Biochemist: What is the target, and where does the binder sit?

Structural biologist: It is a Kunitz trypsin inhibitor from Thalictroideae. The site is mostly loops, with short stretches of strand.

Biochemist: Here is the target sequence: MVYFAKKTLLWFVLANPLFIVAQPPTPVLDTAGQPLRAGAGYYIVPNASNRGGTVTLVSRNNSCPLFVGQENTVGAAGLPVIFTPDIASAIIGESRDFTVTFDASTTCIQSTEWALESNPSSQERTLITTGVGSARKLYLRIDRDANGYKLVFCPSNCPTCRFRCGDVGVYTDRTGMRILALYYPPALPVVFRRA

And the starting minibinder, 87 residues long: MEFKLADNQNIAIIKRKGKKYEPATASLTPIDDDTYKLKVVKNKNGKPIKTYEGPVYGVADKLKKKKARINFIVPDEDGELLTVTIR

Modelled complex:
């Protein structure tokens, strides 16, 4: 009886589940040093005073859907976003896929979920719009960049798909409107402020 | 904190691009399952000024989640986007 109990205990210790559990990703931190939480609201703020204001919704040609843009004025408040991880998690990990939605109601019937425009006017960039139903689905991740973060398109949720990875930068159109764009360097350096 | 939405008045703040915040009142009235009518009024020198009245979408989920505040993005008379926050 005693030998079976000791052998069972030793075998149980050697089969410790820590050897089979993957380590969690490094959390993305907000400006208060706290992990970003899935489902909570955050402002996406440029990490440089000369890079314009907070990420917001913009209207092109007074029409729908709205696009993902940036306030022109430094320090101007934008809109909060909600991050939804592709693989369920309480926090947003570095380099882990998520979708993004503005925490706002609009006059457009399209949702405020971030998406890629369907028919880009340039092969060198793709503008980020809203409303998944009329646009391509967009998964993003957050990577470290200098003293902050950047938004990156490099999805890992389709092993048979081929994607070219790219950073999210800011395109300024002829009217001076700032619109977030995939494949448009330099990447917008950002920090996240809890709403 | 529980968000409450009254038929006739809620405390609101209007943010115009490049301008200071303006106090306002707002009402939100259901039209159908996911469509509400938003009416926004500000007071200028003792006179009510209707800033927006019309449909808004994507409200039901925010009410269901009992958010502490709701942001509305609506155009002004010139097509410029306003942010109206109800809390």
């Amino acid at each position: 009886m005693v030998y079976f109990a000791k052998k069972t205990l030793l075998w149980f210790v050697l089969a410790n589940p820590l050897f089979i559990v993957a380590q969690p990703p490094t959390p993305v931190l907000d400006t208060a040093g706290q992990p970003l939480r899935a489902g909570a609201g955050y402002y996406i703020v440029p990490n440089a005073s000369n890079r314009g204001g907070t990420v917001t919704l913009v209207s092109r040609n007074n029409s729908c859907p709205l696009f993902v843009g940036q306030e022109n004025t430094v320090g101007a408040a934008g809109l909060p976003v909600i991050f939804t991880p592709d693989i369920a998690s309480a926090i947003i990990g570095e380099s882990r896929d998520f979708t993004v939605t503005f925490d706002a109601s609009t006059t457009c019937i399209q949702s405020t979920e971030w998406a890629l425009e369907s028919n880009p006017s340039s092969q060198e960039r793709t503008l980020i719009t809203t409303g998944v139903g009329s646009a391509r689905k967009l998964y993003l991740r957050i990577d470290r960049d200098a003293n902050g973060y950047k938004l990156v398109f490099c999805p890992s949720n389709c092993p048979t798909c081929r994607f070219r990875c790219g950073d999210v930068g800011v395109y300024t159109d002829r009217t001076g409107m700032r619109i977030l764009a995939l494949y448009y360097p330099p990447a917008l350096p950002v920090v996240f402020r809890r709403a | 904190m529980e968000f409450k939405l009254a038929d006739n008045q809620n405390i609101a703040i209007i943010k115009r691009k490049g301008k200071k915040y303006e106090p306002a009142t707002a009402s939100l009235t259901p039209i159908d399952d996911d469509t509400y009518k938003l009416k926004v009024v500000k007071n200028k020198n003792g006179k009510p000024i209707k800033t927006y009245e019309g449909p808004v979408y994507g409200v039901a989920d925010k009410l269901k989640k009992k958010k502490a505040r709701i942001n509305f993005i609506v155009p002004d008379e010139d097509g410029e986007l306003l942010t109206v926050t109800i809390r």

How do they meet?

Structural biologist: Binder Y57, N71 and I73 pair backbones with the target's S105 and T106. Binder K67 forms a salt bridge with target D103, and binder L81 rests on target V58 and S59. All structures and shifts in binding here are computed, not measured.

Biochemist: Call the best design so far the incumbent. Should the binder mutant V59N/N71V count as a downgrade?

Structural biologist: Yes, a large predicted downgrade. In strand 5, valine keeps the backbone pairing but lacks the amide of N71, and the hydrogen bond to target D103 goes. Binder K67 loses its salt bridge, and N59, in the helix, makes no lasting contact. Either change could be responsible.

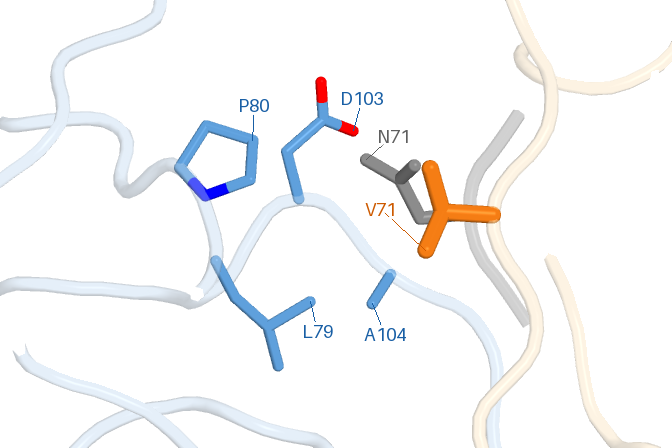
N71V near target L79, D103 and A104, with the old side chain gray, the new one orange and target residues blue. In every panel, a dashed line is a polar contact in that particular model; the text goes by what most predictions agree on, which may be fewer bonds.

Biochemist: What happens to binding with F72H/P75Y?

Structural biologist: It probably deteriorates sharply, and no reliable pose emerges. In the incumbent's strand 5, F72 lies against target S105 and P75 grazes target T107. Histidine may be too polar a substitute, but the changes aren't separated.

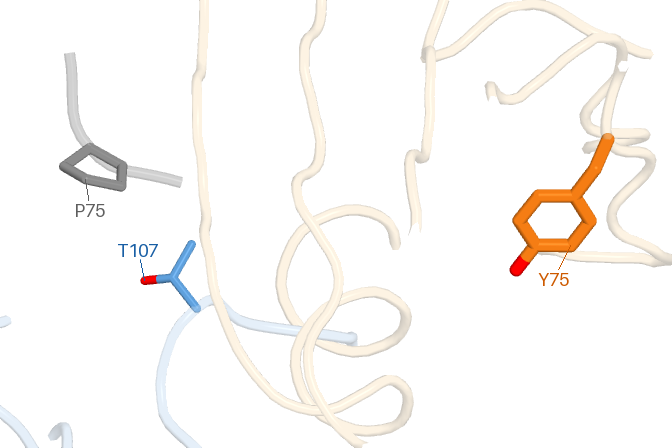
P75Y beside target T107, laid onto the earlier pose.

Biochemist: Does Y57T/F72N reduce affinity?

Structural biologist: Yes, greatly, in the prediction, leaving the binder's position uncertain. Y57, in strand 4, covers target T107, C108 and I109. Two aromatic rings give way to small polar groups, which might cost packing at the interface or within the binder.

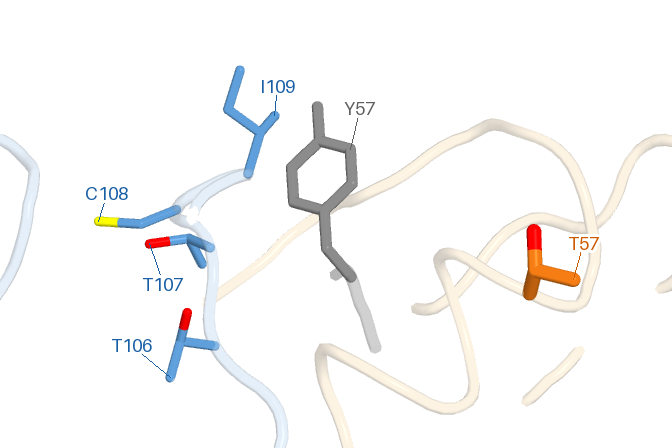
Y57T with target T106 to I109, laid onto the earlier pose.

Biochemist: Tighter or looser after P55T/F72R/P75K/D78A?

Structural biologist: Much looser, as modelled, with no trustworthy pose. Both prolines only brush target T107, and binder D78 has no stable contact. Losing F72 is again a suspect, though only one among several.

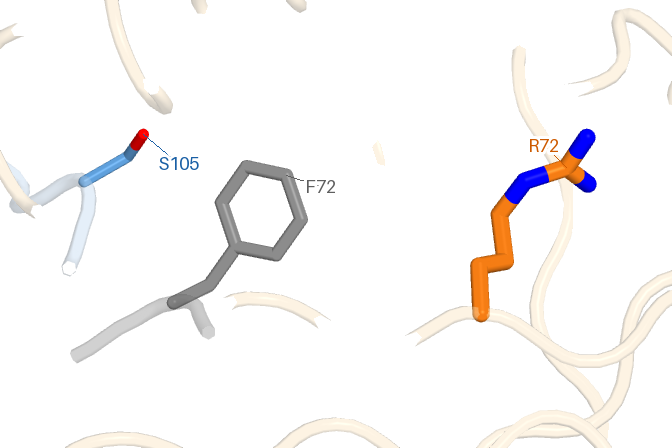
F72R beside target S105, laid onto the earlier pose.

Biochemist: If K17Y/Y52I/N71L/L81D were the only difference, would binding stay the same?

Structural biologist: No, it is predicted to fall steeply, and the placement is unresolved. Binder K17 only skims the target, but Y52 leans on target T107. Leucine cannot replace the side-chain hydrogen bonding of N71, and aspartate puts charge where L81 meets target V58. Either could plausibly hurt.

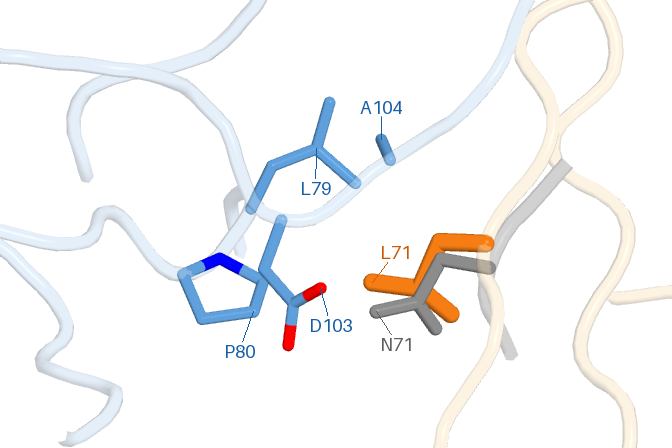
N71L with target L79, P80, D103 and A104.

Biochemist: Is G18D/T83Q a downgrade?

Structural biologist: No, a predicted upgrade, and it becomes the incumbent. In strand 6, T83 only grazes target L79, whereas the longer glutamine lies against it and hydrogen-bonds to the backbone of target G78. Binder loop residue D18 just reaches target T73, which glycine does not. The contacts point toward Q83, without isolating it.

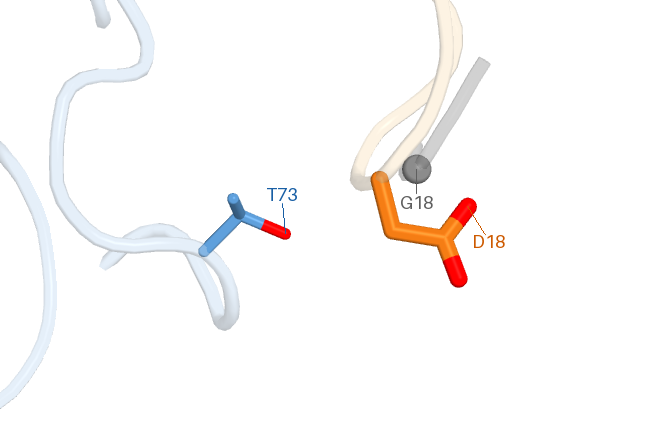
G18D beside target T73.

Biochemist: What does I73Q/P75Q do to binding?

Structural biologist: It probably weakens it greatly. Yet Q73 keeps its pairing with target S105 and hydrogen-bonds to the backbone of target L57, while Q75 trades target T107 for a hydrogen bond to target N62. Binder Y52 and N71 lose some packing, but the contacts hardly explain such a drop. Perhaps the new bonds don't repay stripping water from the amides.

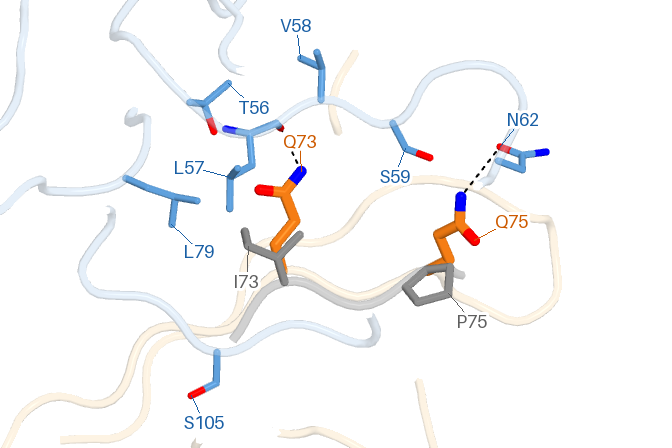
I73Q/P75Q with target L57, N62, L79 and S105.

Biochemist: Does V56I/G58A/F72L/L81I lower affinity?

Structural biologist: Yes, computed affinity falls far, with no dependable pose. In the incumbent, V56 touches target T106, the G58 backbone bonds to target S105, and F72 and L81 both provide packing. These changes are conservative, so shape may matter as well as hydrophobicity.

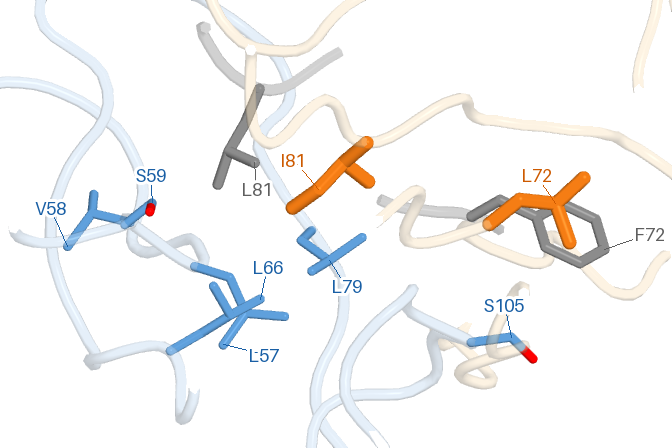
L81I/F72L with target V58, S59 and S105, laid onto the earlier pose.

Biochemist: Tighter or looser with K17I/D18A/P55M/L81F?

Structural biologist: Far looser, by prediction, and the docking is uncertain. The incumbent's K17 hydrogen-bonds to the backbone of target Q70, which an isoleucine side chain cannot do. Binder D18 and P55 make only light contact. Phenylalanine may also fit poorly in the space L81 occupies.

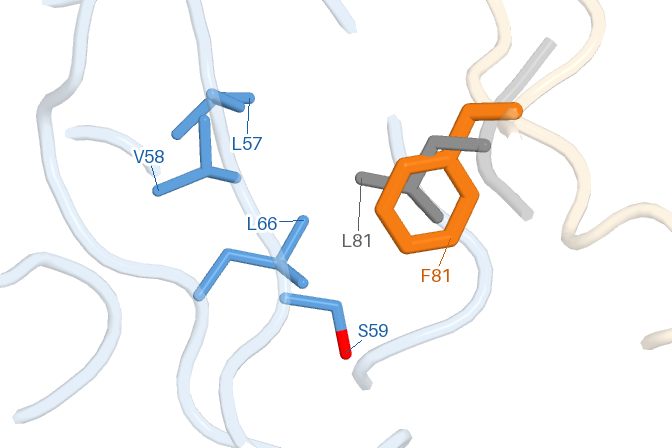
L81F with target L57, V58, S59 and L66.

Biochemist: Would binding hold steady with V56L/K67Q/L81F/Q83K?

Structural biologist: No, it is expected to drop heavily, with no convincing pose. The mutant removes the charge facing target D103 and the amide bonded to target G78, while reshaping the packing at binder positions 56 and 81. Blame can't be assigned.

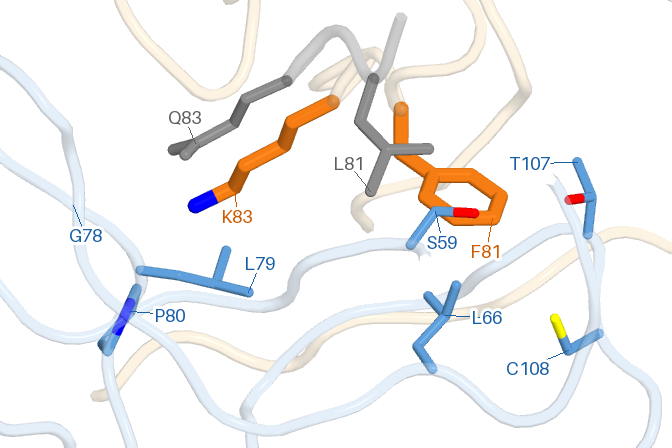
L81F/Q83K with target S59, L66, G78 and L79, laid onto the earlier pose.

Biochemist: Would K17L/Y57I/K62M/L81M be a step down?

Structural biologist: Yes, a clear one in the prediction. L17 reaches target V58 but loses the bond to target Q70. I57 still touches target I109, but not T107 or C108. M62 gives up the helix lysine's packing on target D103 and A104, and M81 swaps target V58 for L66. The added hydrophobic contact apparently doesn't compensate.

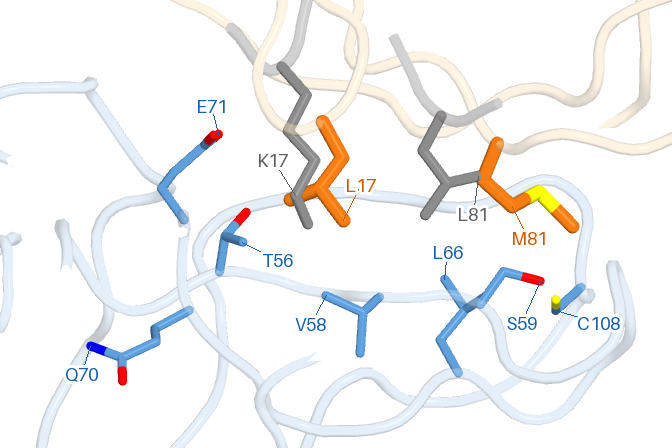
K17L/L81M with target V58, S59, L66, Q70 and E71.

Biochemist: What happens with G58R/P75F?

Structural biologist: Binding probably improves, making this the incumbent. Loop residue R58 keeps glycine's backbone bond to target S105, adds a hydrogen bond to the backbone of target I109 and lies against target S111. Where proline touches only target T107, F75 also spreads over target S59, N62, S63 and C64. Both seem to reach unused surface, so they share the credit.

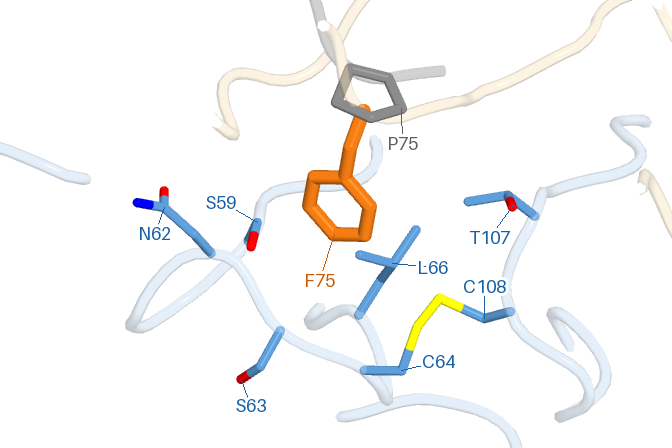
P75F with target S59, N62, S63, C64 and T107.

Biochemist: Does Y52R/V56I reduce affinity?

Structural biologist: Yes, severely, as computed, and no pose is credible. In strand 4, Y52 now hydrogen-bonds to target T107, and V56 sits against target T106. Arginine may not reproduce that bond, or isoleucine may crowd the pairing.

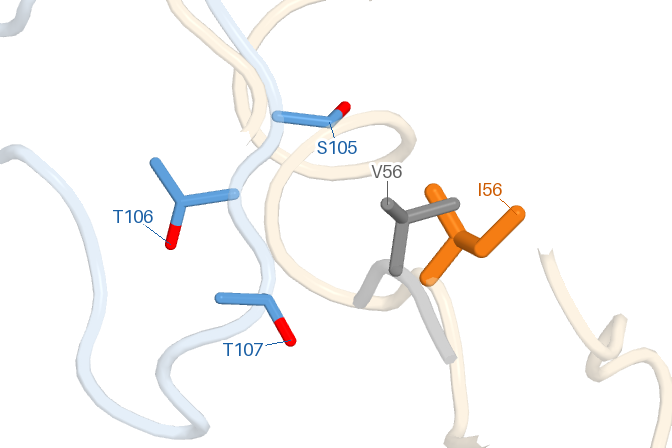
V56I with target S105, T106 and T107, laid onto the earlier pose.

Biochemist: Tighter or looser after R58E/F75L?

Structural biologist: Predicted to be much looser, without a settled pose. Glutamate cannot donate arginine's hydrogen bond to target I109, and might repel backbone carbonyls. Leucine offers less surface than F75 to the target's loop, though its own effect is unknown.

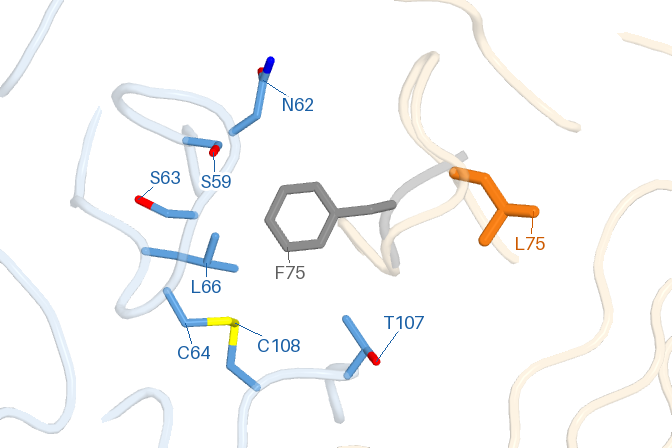
F75L with target S59, N62, S63, C64 and T107, laid onto the earlier pose.

Biochemist: With I11P/P55I/K67L/I73V, would binding remain the same?

Structural biologist: No, it is expected to increase, so these changes carry forward. V73 keeps its backbone pairing with target S105 and T107 but leaves target L57 and L79. I55 retains a backbone bond to target T107, L67 forfeits the salt bridge, and position 11 stays off the interface. Binder K17 and D18 gain hydrogen bonds to target N72 and E71 respectively, but the contacts explain the gain only partly.

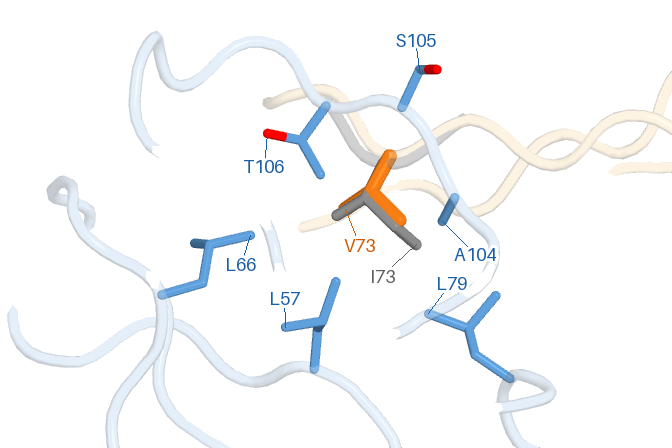
I73V with target L57, L79, S105 and T106.

Biochemist: Is K15R/Y57W/N71L/G79L a downgrade?

Structural biologist: Yes, a major predicted one, with the pose in doubt. The incumbent's K15, in strand 1, forms a salt bridge with target E71 and bonds to the backbone of target A77. Arginine keeps the charge but alters the geometry. The amide of N71 goes again, while W57 and binder L79 add bulk near target I109 and N62. Any could contribute.

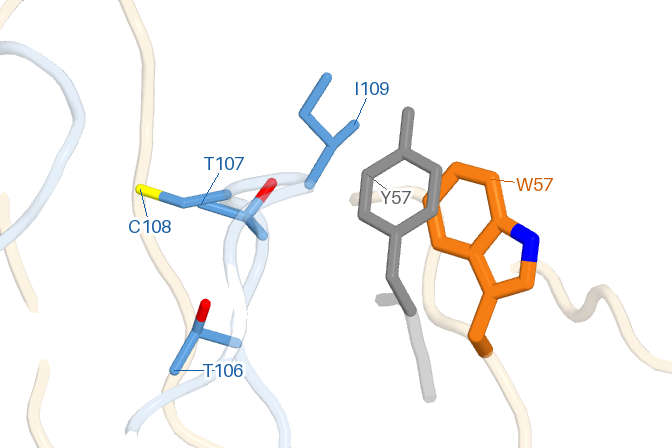
Y57W with target T106 to I109, laid onto the earlier pose.

Biochemist: What happens to binding with Y57G/F75I?

Structural biologist: It probably stays level, and the incumbent stands. G57 only brushes the target, and I75 gives up the ring's broad packing but makes a backbone bond to target T107. Binder I55 and V56 pick up target I109 and T107, perhaps compensating. So neither ring appears indispensable.

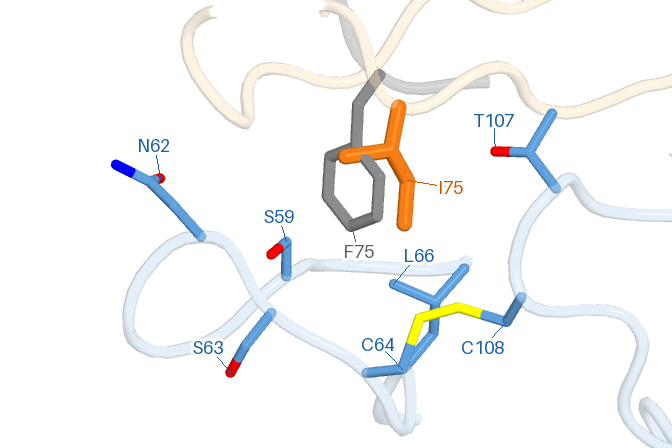
F75I with target S59, N62, S63, C64 and T107.

Biochemist: Which design comes out best overall?

Structural biologist: The one carrying I11P/G18D/P55I/G58R/K67L/I73V/P75F/T83Q, with a confidently modelled interface and far better predicted binding than the start: MEFKLADNQNPAIIKRKDKKYEPATASLTPIDDDTYKLKVVKNKNGKPIKTYEGIVYRVADKLKKKLARINFVVFDEDGELLQVTIR

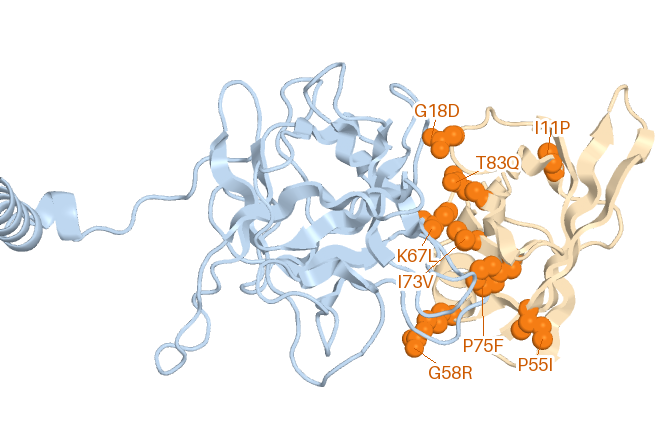
The final complex, target pale blue and binder pale orange, with side chains that differ from the start as orange spheres.

Biochemist: So what does this target want?

Structural biologist: The predictions favor backbone pairing with target S105 to T107, through binder positions 57, 71 and 73, with a compact hydrophobic side chain at 73. They favor keeping the binder's N71 amide, F72 ring and aliphatic V56 and L81. Every mutant altering those fares worse, though always with other changes present.

Around that core, they favor long hydrogen-bond donors, R58 and Q83, reaching the target's backbone, and F75 against the target's loop from S59 to C64, although isoleucine is tolerated alongside G57. Binder K15, K17 and D18 supply polar contacts around target E71, and binder K62 pairs with target D103, while the K67 salt bridge seems dispensable.

They argue against glutamines at binder positions 73 and 75 together, acidic residues at 58 or 81, and replacing hydrogen-bonding side chains such as K17 and N71 with hydrophobic ones.